# Reshaping a minibinder against a TonB family protein

The starting design is a 68-residue minibinder with a helix and three strands. Its third strand pairs, backbone to backbone, with a strand of the target, a TonB family protein from Ponticaulis sp. Every structure and outcome here is computed, with the modelled interface standing in for measurement.

Target: MRFERATGVPVRAPIVEYPHRALTRGIEGDCEVSFSIDAAGRPFGVSASCTDEIFARSSARAVEQTLFAAPVRNGVPVGQGNLVYPIQYRLED

Starting design: MKFSEKELEEFRKWVEDFLKRRGIDPSKVSFEYDQFFDEKSGSYNAILVALDKDGNPITFHNVRAKKQ

Co-folded model of the target and the binder:
Amino acid sequence: MRFERATGVPVRAPIVEYPHRALTRGIEGDCEVSFSIDAAGRPFGVSASCTDEIFARSSARAVEQTLFAAPVRNGVPVGQGNLVYPIQYRLED
Amino acid sequence: MKFSEKELEEFRKWVEDFLKRRGIDPSKVSFEYDQFFDEKSGSYNAILVALDKDGNPITFHNVRAKKQ
């Protein structure tokens, strides 16, 4: 992936699933997932804020299951707070 | 690839609007982009990383599915 040098980005692209109930009801939406990462790049404190709560679990789960690039300070990996992961859910005709 | 040029432009505009709401001028941000399809879930995904002048990233994600 072209982003491997940037800290706070996924080491590998997360898979975000369109919730089935939203799909069958024709619902689109947006989410912001707030989170922190530890020195190993593992997310914690994950919270999704969405235009429709139907997307919240899928969005939080995607971030929770993702490994992120941790920042390095003085040669040592460290954690980072106040991260956000905006997610857009759209339907194609 | 399942994302059309039009769909990718709509995603980019959404990203630019997000940046503007946070006081970030999109013309001063570099963008890097990737897209993929996950056969297991049947969802189409696109990722856009916006880097400010200091190299601080925000990652944006688009999830797309066909209407039922």

Binder His61, Val63 and Ala65 make that pairing along target Pro86 to Glu92. From the helix, binder Trp14 and Phe18 lean on target Pro86, while Arg22 forms a salt bridge with target Glu32. The other binder strands cover the target's N-terminal loop.

Each mutant is built on the working design, the best so far, and compared with it. Replacements are always in the binder.

## Glycine in place of Lys66

Lys66, just beyond the third strand, grazes target Leu23 and Glu92. What does glycine here do to binding strength?

Result: Predicted binding strength decreases sharply. Glycine still grazes both, but binder Lys67 loses its bonds to target Glu92 and Asp93, and binder Gln68 leaves target Leu23. Glycine's flexibility probably loosens the tail.

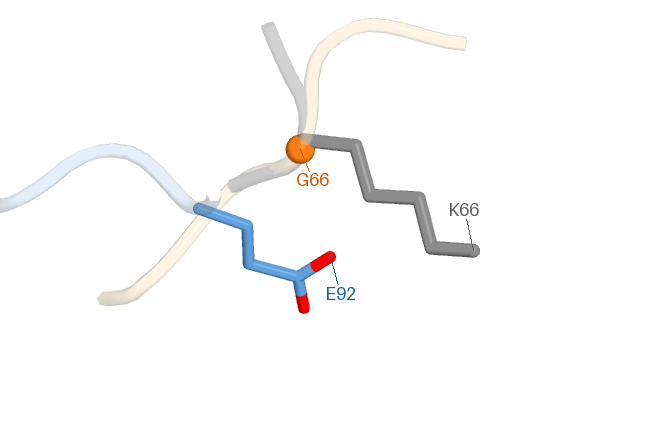
Glycine in place of Lys66 near target Glu92, with the old side chain gray, the replacement orange and target residues blue. In every panel, a dashed line is a polar contact in that particular model; only those that persist from model to model count as bonds in the text.

## Aspartate in place of Asn62

Asn62, on the third strand, hydrogen-bonds to target Gln88. True or false: with aspartate, the binder no longer binds as well?

Result: False; it is predicted to bind better, and this mutant becomes the working design. The hydrogen bond stays, and binder Ser43 gains one to the backbone of target Tyr18. The negative charge may suit nearby target Arg90, although no salt bridge appears.

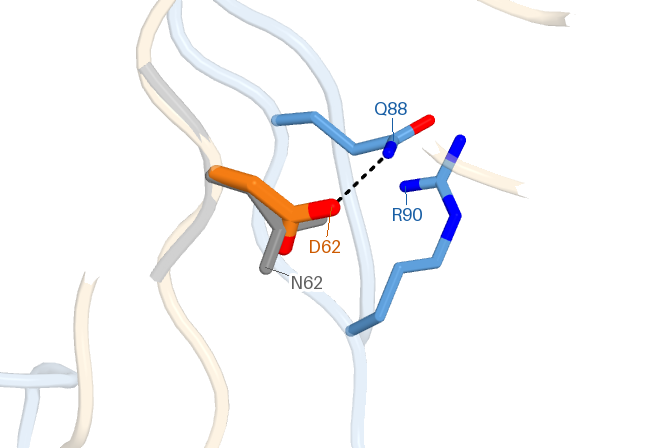
Aspartate in place of Asn62, with target Gln88 and Arg90.

## Tryptophan in place of Phe60

Phe60, also on the third strand, rests on target Pro86. Is tryptophan an improvement?

Result: No, a large predicted regression. Tryptophan still meets the proline, but binder Trp14 loses its hydrogen bond to target Asp30. The larger ring may crowd the helix.

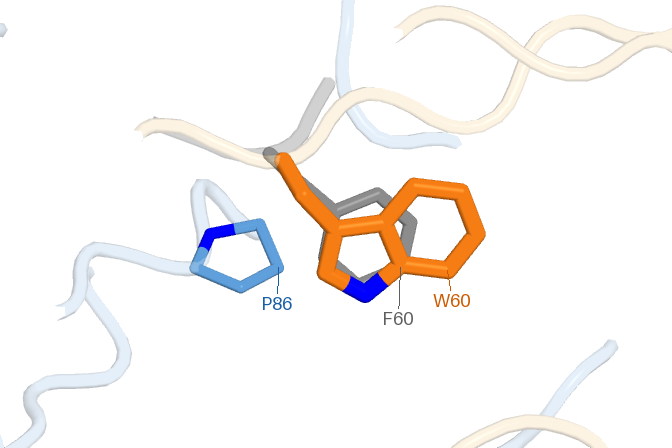
Tryptophan in place of Phe60, with target Pro86.

## Valine in place of Pro57

Pro57 begins the third strand, against target Ala6 and Val9. Would valine leave binding unaffected?

Result: Yes, essentially unaffected in the model. Valine retains only the Val9 contact, which suggests some tolerance here. Proline stays for now.

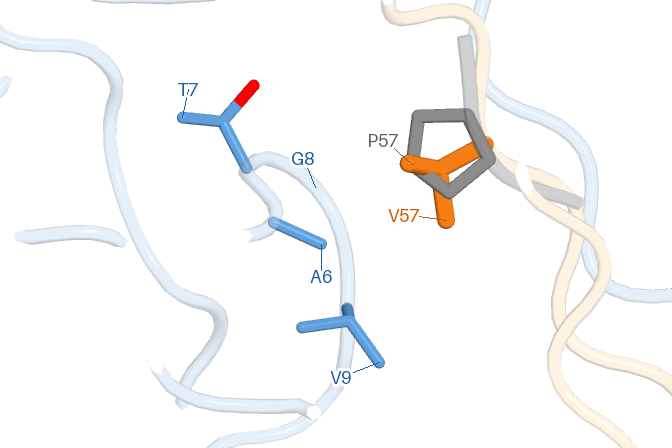
Valine in place of Pro57, with target Ala6 through Val9.

## Tryptophan in place of Phe11

Phe11, in the helix, only brushes target Gln88. Does the tryptophan mutant hold on more tightly?

Result: Seemingly not; its predicted grip loosens greatly. Tryptophan adds no contact, while binder Ser43 and Val49 let go of target Tyr18 and Phe3. The extra bulk may disturb the binder's own packing.

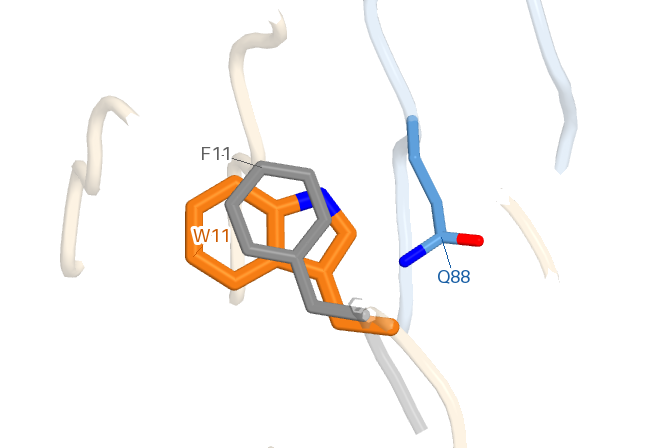
Tryptophan in place of Phe11, with target Gln88.

## Leucine in place of Ile58, isoleucine in place of Phe60, leucine in place of Ala65

Ile58 and Phe60 flank target Pro86; Ala65 touches target Tyr18 and pairs with the target strand. How does binding strength respond?

Result: It falls steeply in the prediction, and no reliable pose emerges. All three replacements reshape the pairing strand, but their effects cannot be separated.

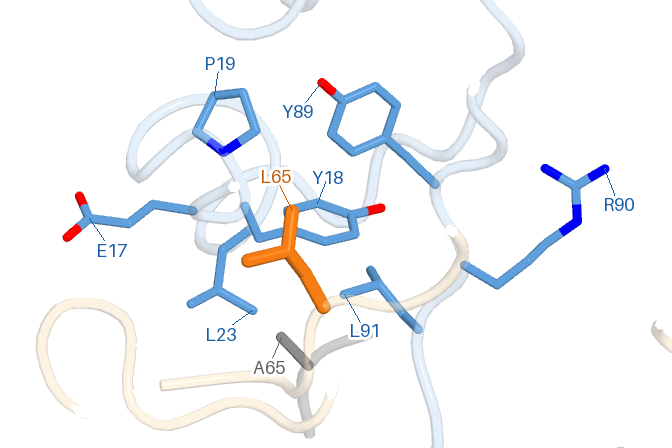
Leucine in place of Ala65, overlaid on the working design's pose near target Tyr18, Leu23 and Leu91.

## Asparagine in place of Asp34, tryptophan in place of Asp38, phenylalanine in place of Arg64

On the first strand, Asp34 touches target Phe3, and Asp38 lies by target Ile15 and Glu17. Arg64 meets target Arg90 and forms a salt bridge with target Glu92. True or false: this mutant binds less well?

Result: True, far less well by prediction. The model cannot place it with confidence. Three charges disappear together, so none can be singled out.

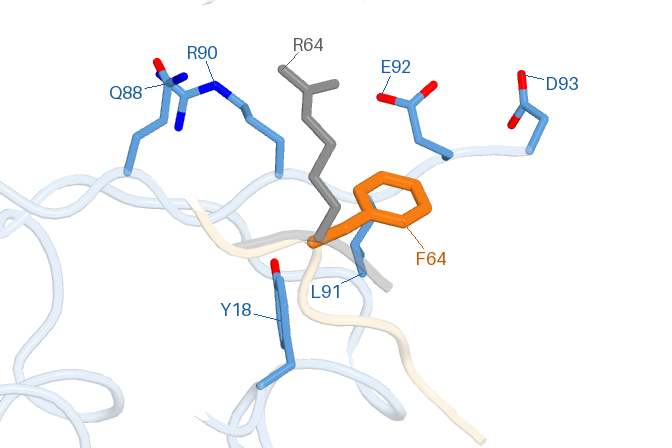
Phenylalanine in place of Arg64, overlaid on the working design's pose near target Arg90 and Glu92.

## Arginine in place of Leu51

Leu51, on the second strand, skims target Ala6. Does arginine improve binding?

Result: No; predicted binding is neither better nor worse, and leucine stays. Arginine skims target Phe3 and Val9. Phe3 trades binder Glu32 and Val49 for Ile24 and Val29, perhaps an even exchange.

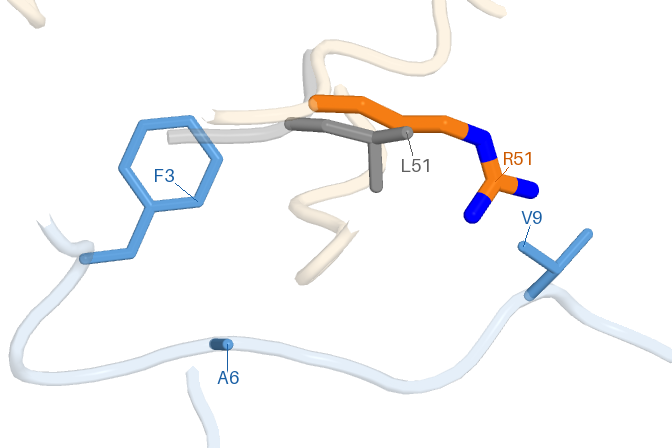
Arginine in place of Leu51, with target Phe3, Ala6 and Val9.

## Aspartate in place of Glu32, lysine in place of Ser43, valine in place of Pro57

Binder Glu32 touches target Phe3, Ser43 bonds to the backbone of target Tyr18, and Pro57 meets target Ala6 and Val9. Would these replacements leave binding unaffected?

Result: No, computed binding drops heavily, with no dependable pose. Valine alone was neutral, so suspicion falls on the other two replacements or the combination.

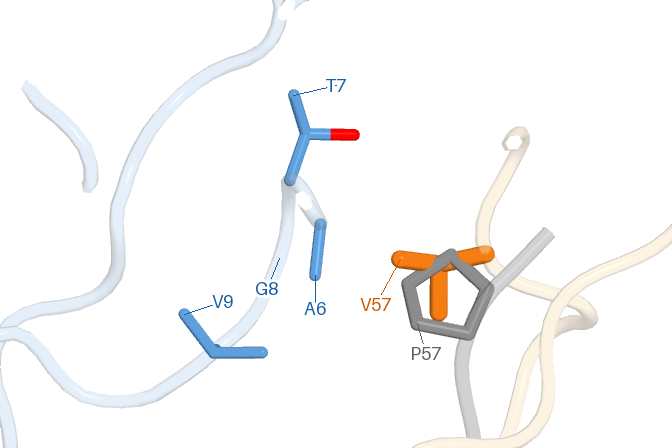
Valine in place of Pro57, with target Ala6 through Val9.

## Valine in place of Ile58

Ile58 reaches from the third strand to target Pro86. Does valine tighten the hold?

Result: Seemingly not; the modelled grip loosens. Valine makes no lasting contact with the target, probably because it is one carbon too short.

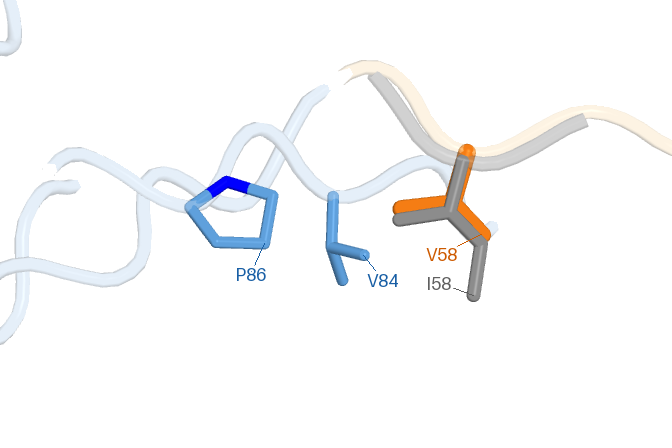
Valine in place of Ile58, with target Val84 and Pro86.

## Glycine in place of Arg22, leucine in place of Arg64, glycine in place of Ala65

The arginines form salt bridges with target Glu32 and Glu92, respectively, and Ala65 sits against target Tyr18. What happens to binding strength?

Result: Predicted strength decreases greatly, and the pose becomes uncertain. Lost charge pairing and a more flexible backbone could both contribute.

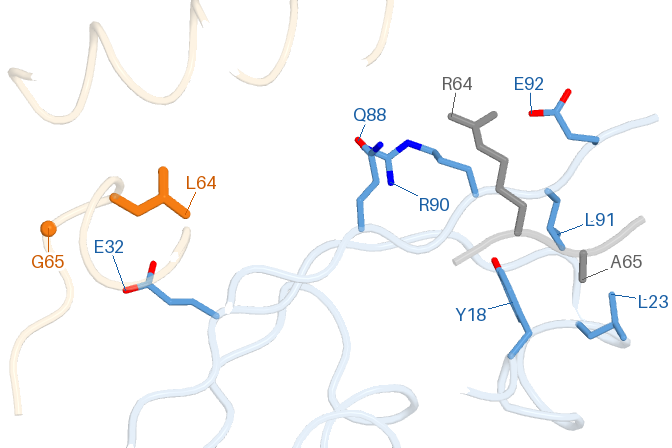
Leucine in place of Arg64 and glycine in place of Ala65, overlaid on the working design's pose near target Tyr18, Arg90 and Glu92.

## Tyrosine in place of Ile47

Ile47, on the second strand, lightly touches target Phe3, Ala13 and Tyr85. True or false: tyrosine weakens binding?

Result: True, it is predicted to bind less well. Tyrosine settles on target Ala13 and Pro14, and binder Ile58 gains target Val84, while binder Lys67 leaves target Asp93. These contacts do not readily explain the decline.

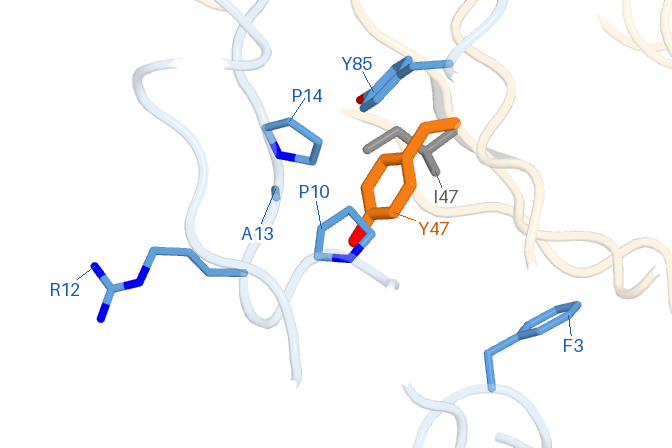
Tyrosine in place of Ile47, with target Phe3, Ala13, Pro14 and Tyr85.

## Lysine in place of Tyr44

Tyr44, on the second strand, just reaches target Glu92. Is lysine an improvement?

Result: No; modelled binding is about the same, and the working design stands. Lysine forms a salt bridge with that glutamate, and like-charged binder Glu7 no longer sits close to it. The cost of shedding water may offset the attraction.

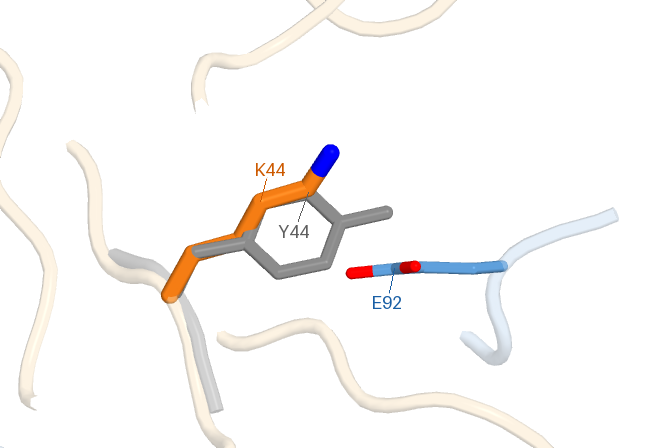
Lysine in place of Tyr44, with target Glu92.

## Glutamate in place of Val63

Val63 pairs with the target strand and nestles among target Val16, Tyr18 and Tyr89. Would glutamate leave binding unaffected?

Result: No, predicted binding plunges. The backbone bonds survive, but the Tyr18 contact goes, and binder Phe36 and Asp38 leave target Ile15. A charge is probably costly in this hydrophobic patch.

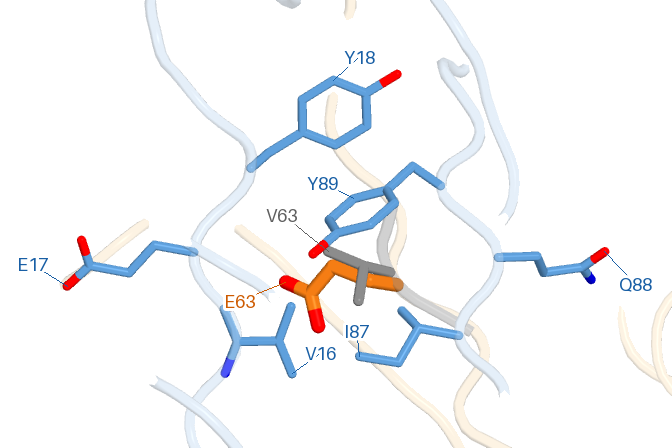
Glutamate in place of Val63, with target Val16, Tyr18 and Tyr89.

## Glutamine in place of Trp14, threonine in place of Glu32, valine in place of Tyr33

Trp14 bonds to target Asp30 and covers target Pro86, Ile87 and Gln88. Binder Glu32 touches target Phe3, which Tyr33 only grazes. Does this mutant grip more tightly?

Result: Seemingly not; its computed grip is much looser. Glutamine offers only a hydrogen bond to target Gln88, threonine keeps target Phe3, and valine has no stable contact. Losing the broad ring may matter, but it is not tested alone.

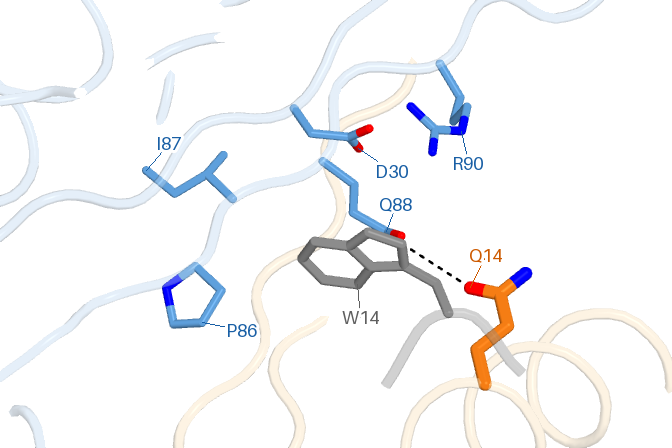
Glutamine in place of Trp14, with target Asp30 and Pro86 through Gln88.

## Tyrosine in place of Trp14, valine in place of Thr59, asparagine in place of Arg64

Trp14 spans target Asp30 and Pro86 through Gln88, Thr59 touches target Pro10 and Tyr85, and Arg64 pairs with target Glu92. How does binding strength change?

Result: The prediction is a large decrease, without a trustworthy pose. Arg64 is replaced yet again, but never alone, so its role remains unproven.

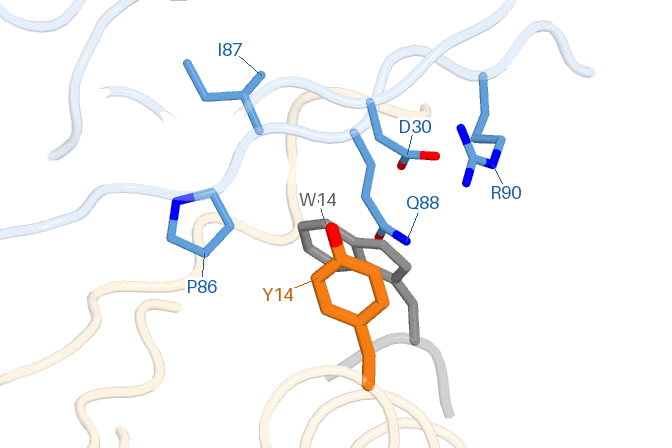
Tyrosine in place of Trp14, with target Asp30 and Pro86 through Gln88.

## Phenylalanine in place of Glu7, asparagine in place of Val49, phenylalanine in place of Val63

Glu7 lies against like-charged target Glu92. Val49 touches target Phe3 and Val9, and Val63 meets target Val16, Tyr18 and Tyr89. True or false: this mutant binds less well?

Result: True, predicted binding is weaker. Binder Phe7 finds no steady partner, Asn49 keeps only target Val9, and Phe63 adds target Glu17. Binder Trp14 loses its bond to target Asp30. No single cause can be assigned.

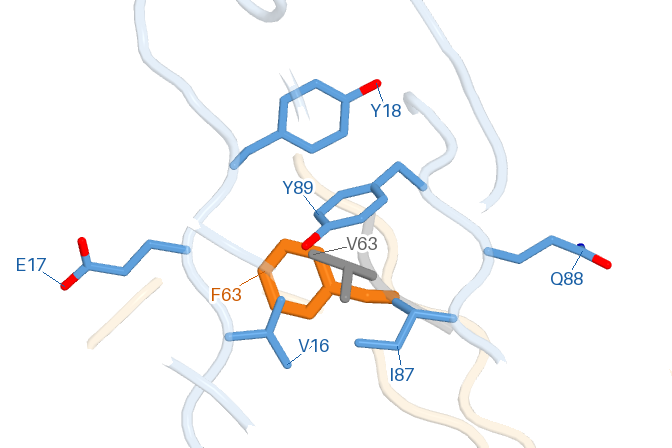
Phenylalanine in place of Val63, with target Val16 through Tyr18 and Tyr89.

## Phenylalanine in place of Trp14, arginine in place of Tyr44, valine in place of Pro57

Trp14 bonds to target Asp30 and covers target Pro86 through Gln88. Tyr44 grazes target Glu92, and Pro57 touches target Ala6 and Val9. Is this mutant an improvement?

Result: Yes, a predicted improvement, and all three replacements are kept. Binder Phe14 covers the same patch without the hydrogen bond, Arg44 forms a salt bridge with target Glu92, and Val57 meets target Gly8. Binder Phe18 and Ile58 gain target Val84. Valine at 57 and lysine at 44 were each neutral alone, but that does not establish which replacement helps here.

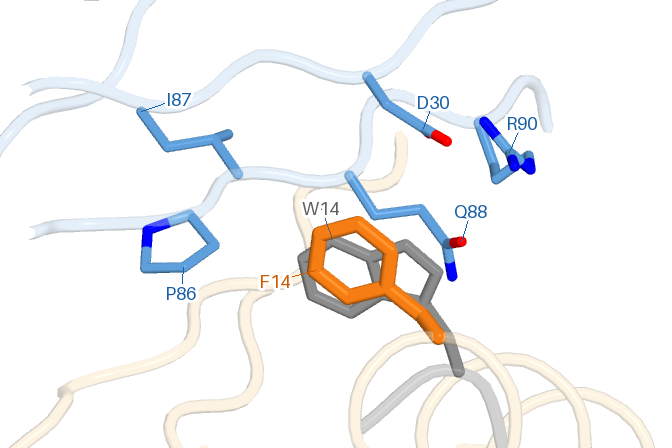
Phenylalanine in place of Trp14, with target Asp30 and Pro86 through Gln88.

## The final design

The best design overall carries Phe14, Arg44, Val57 and Asp62. It is predicted to bind far better than the start, with a confidently modelled interface.

Final design: MKFSEKELEEFRKFVEDFLKRRGIDPSKVSFEYDQFFDEKSGSRNAILVALDKDGNVITFHDVRAKKQ

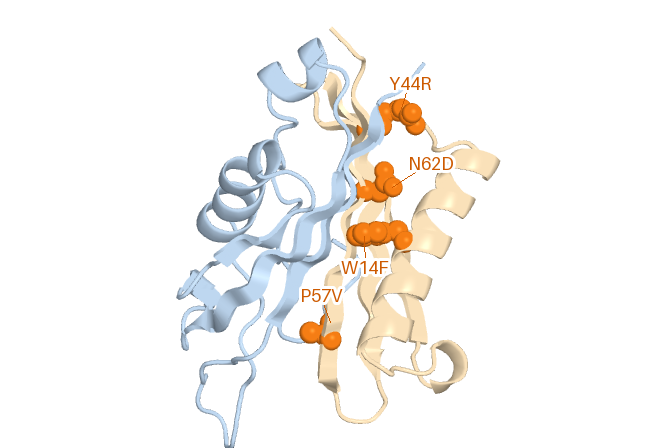
The final complex, with the target pale blue, the binder pale orange and the side chains that differ from the start as orange spheres.

## What this target wants

The predictions favor a binder strand that pairs with target Pro86 to Glu92 through His61, Val63 and Ala65. They favor a hydrophobic side chain such as valine at binder position 63, facing target Val16, and aspartate at 62, facing target Gln88. Around target Pro86, the preferred set is Ile58 and Phe60 from the binder's strand with Phe14 and Phe18 from its helix. Binder Arg22 and Arg44 complement target Glu32 and Glu92, although a new salt bridge alone need not improve predicted binding.

The predictions argue against a negative charge at binder position 63, glycine at 66, valine at 58, tyrosine at 47 and tryptophan at 11 or 60. Positions 51 and 57 appear more forgiving.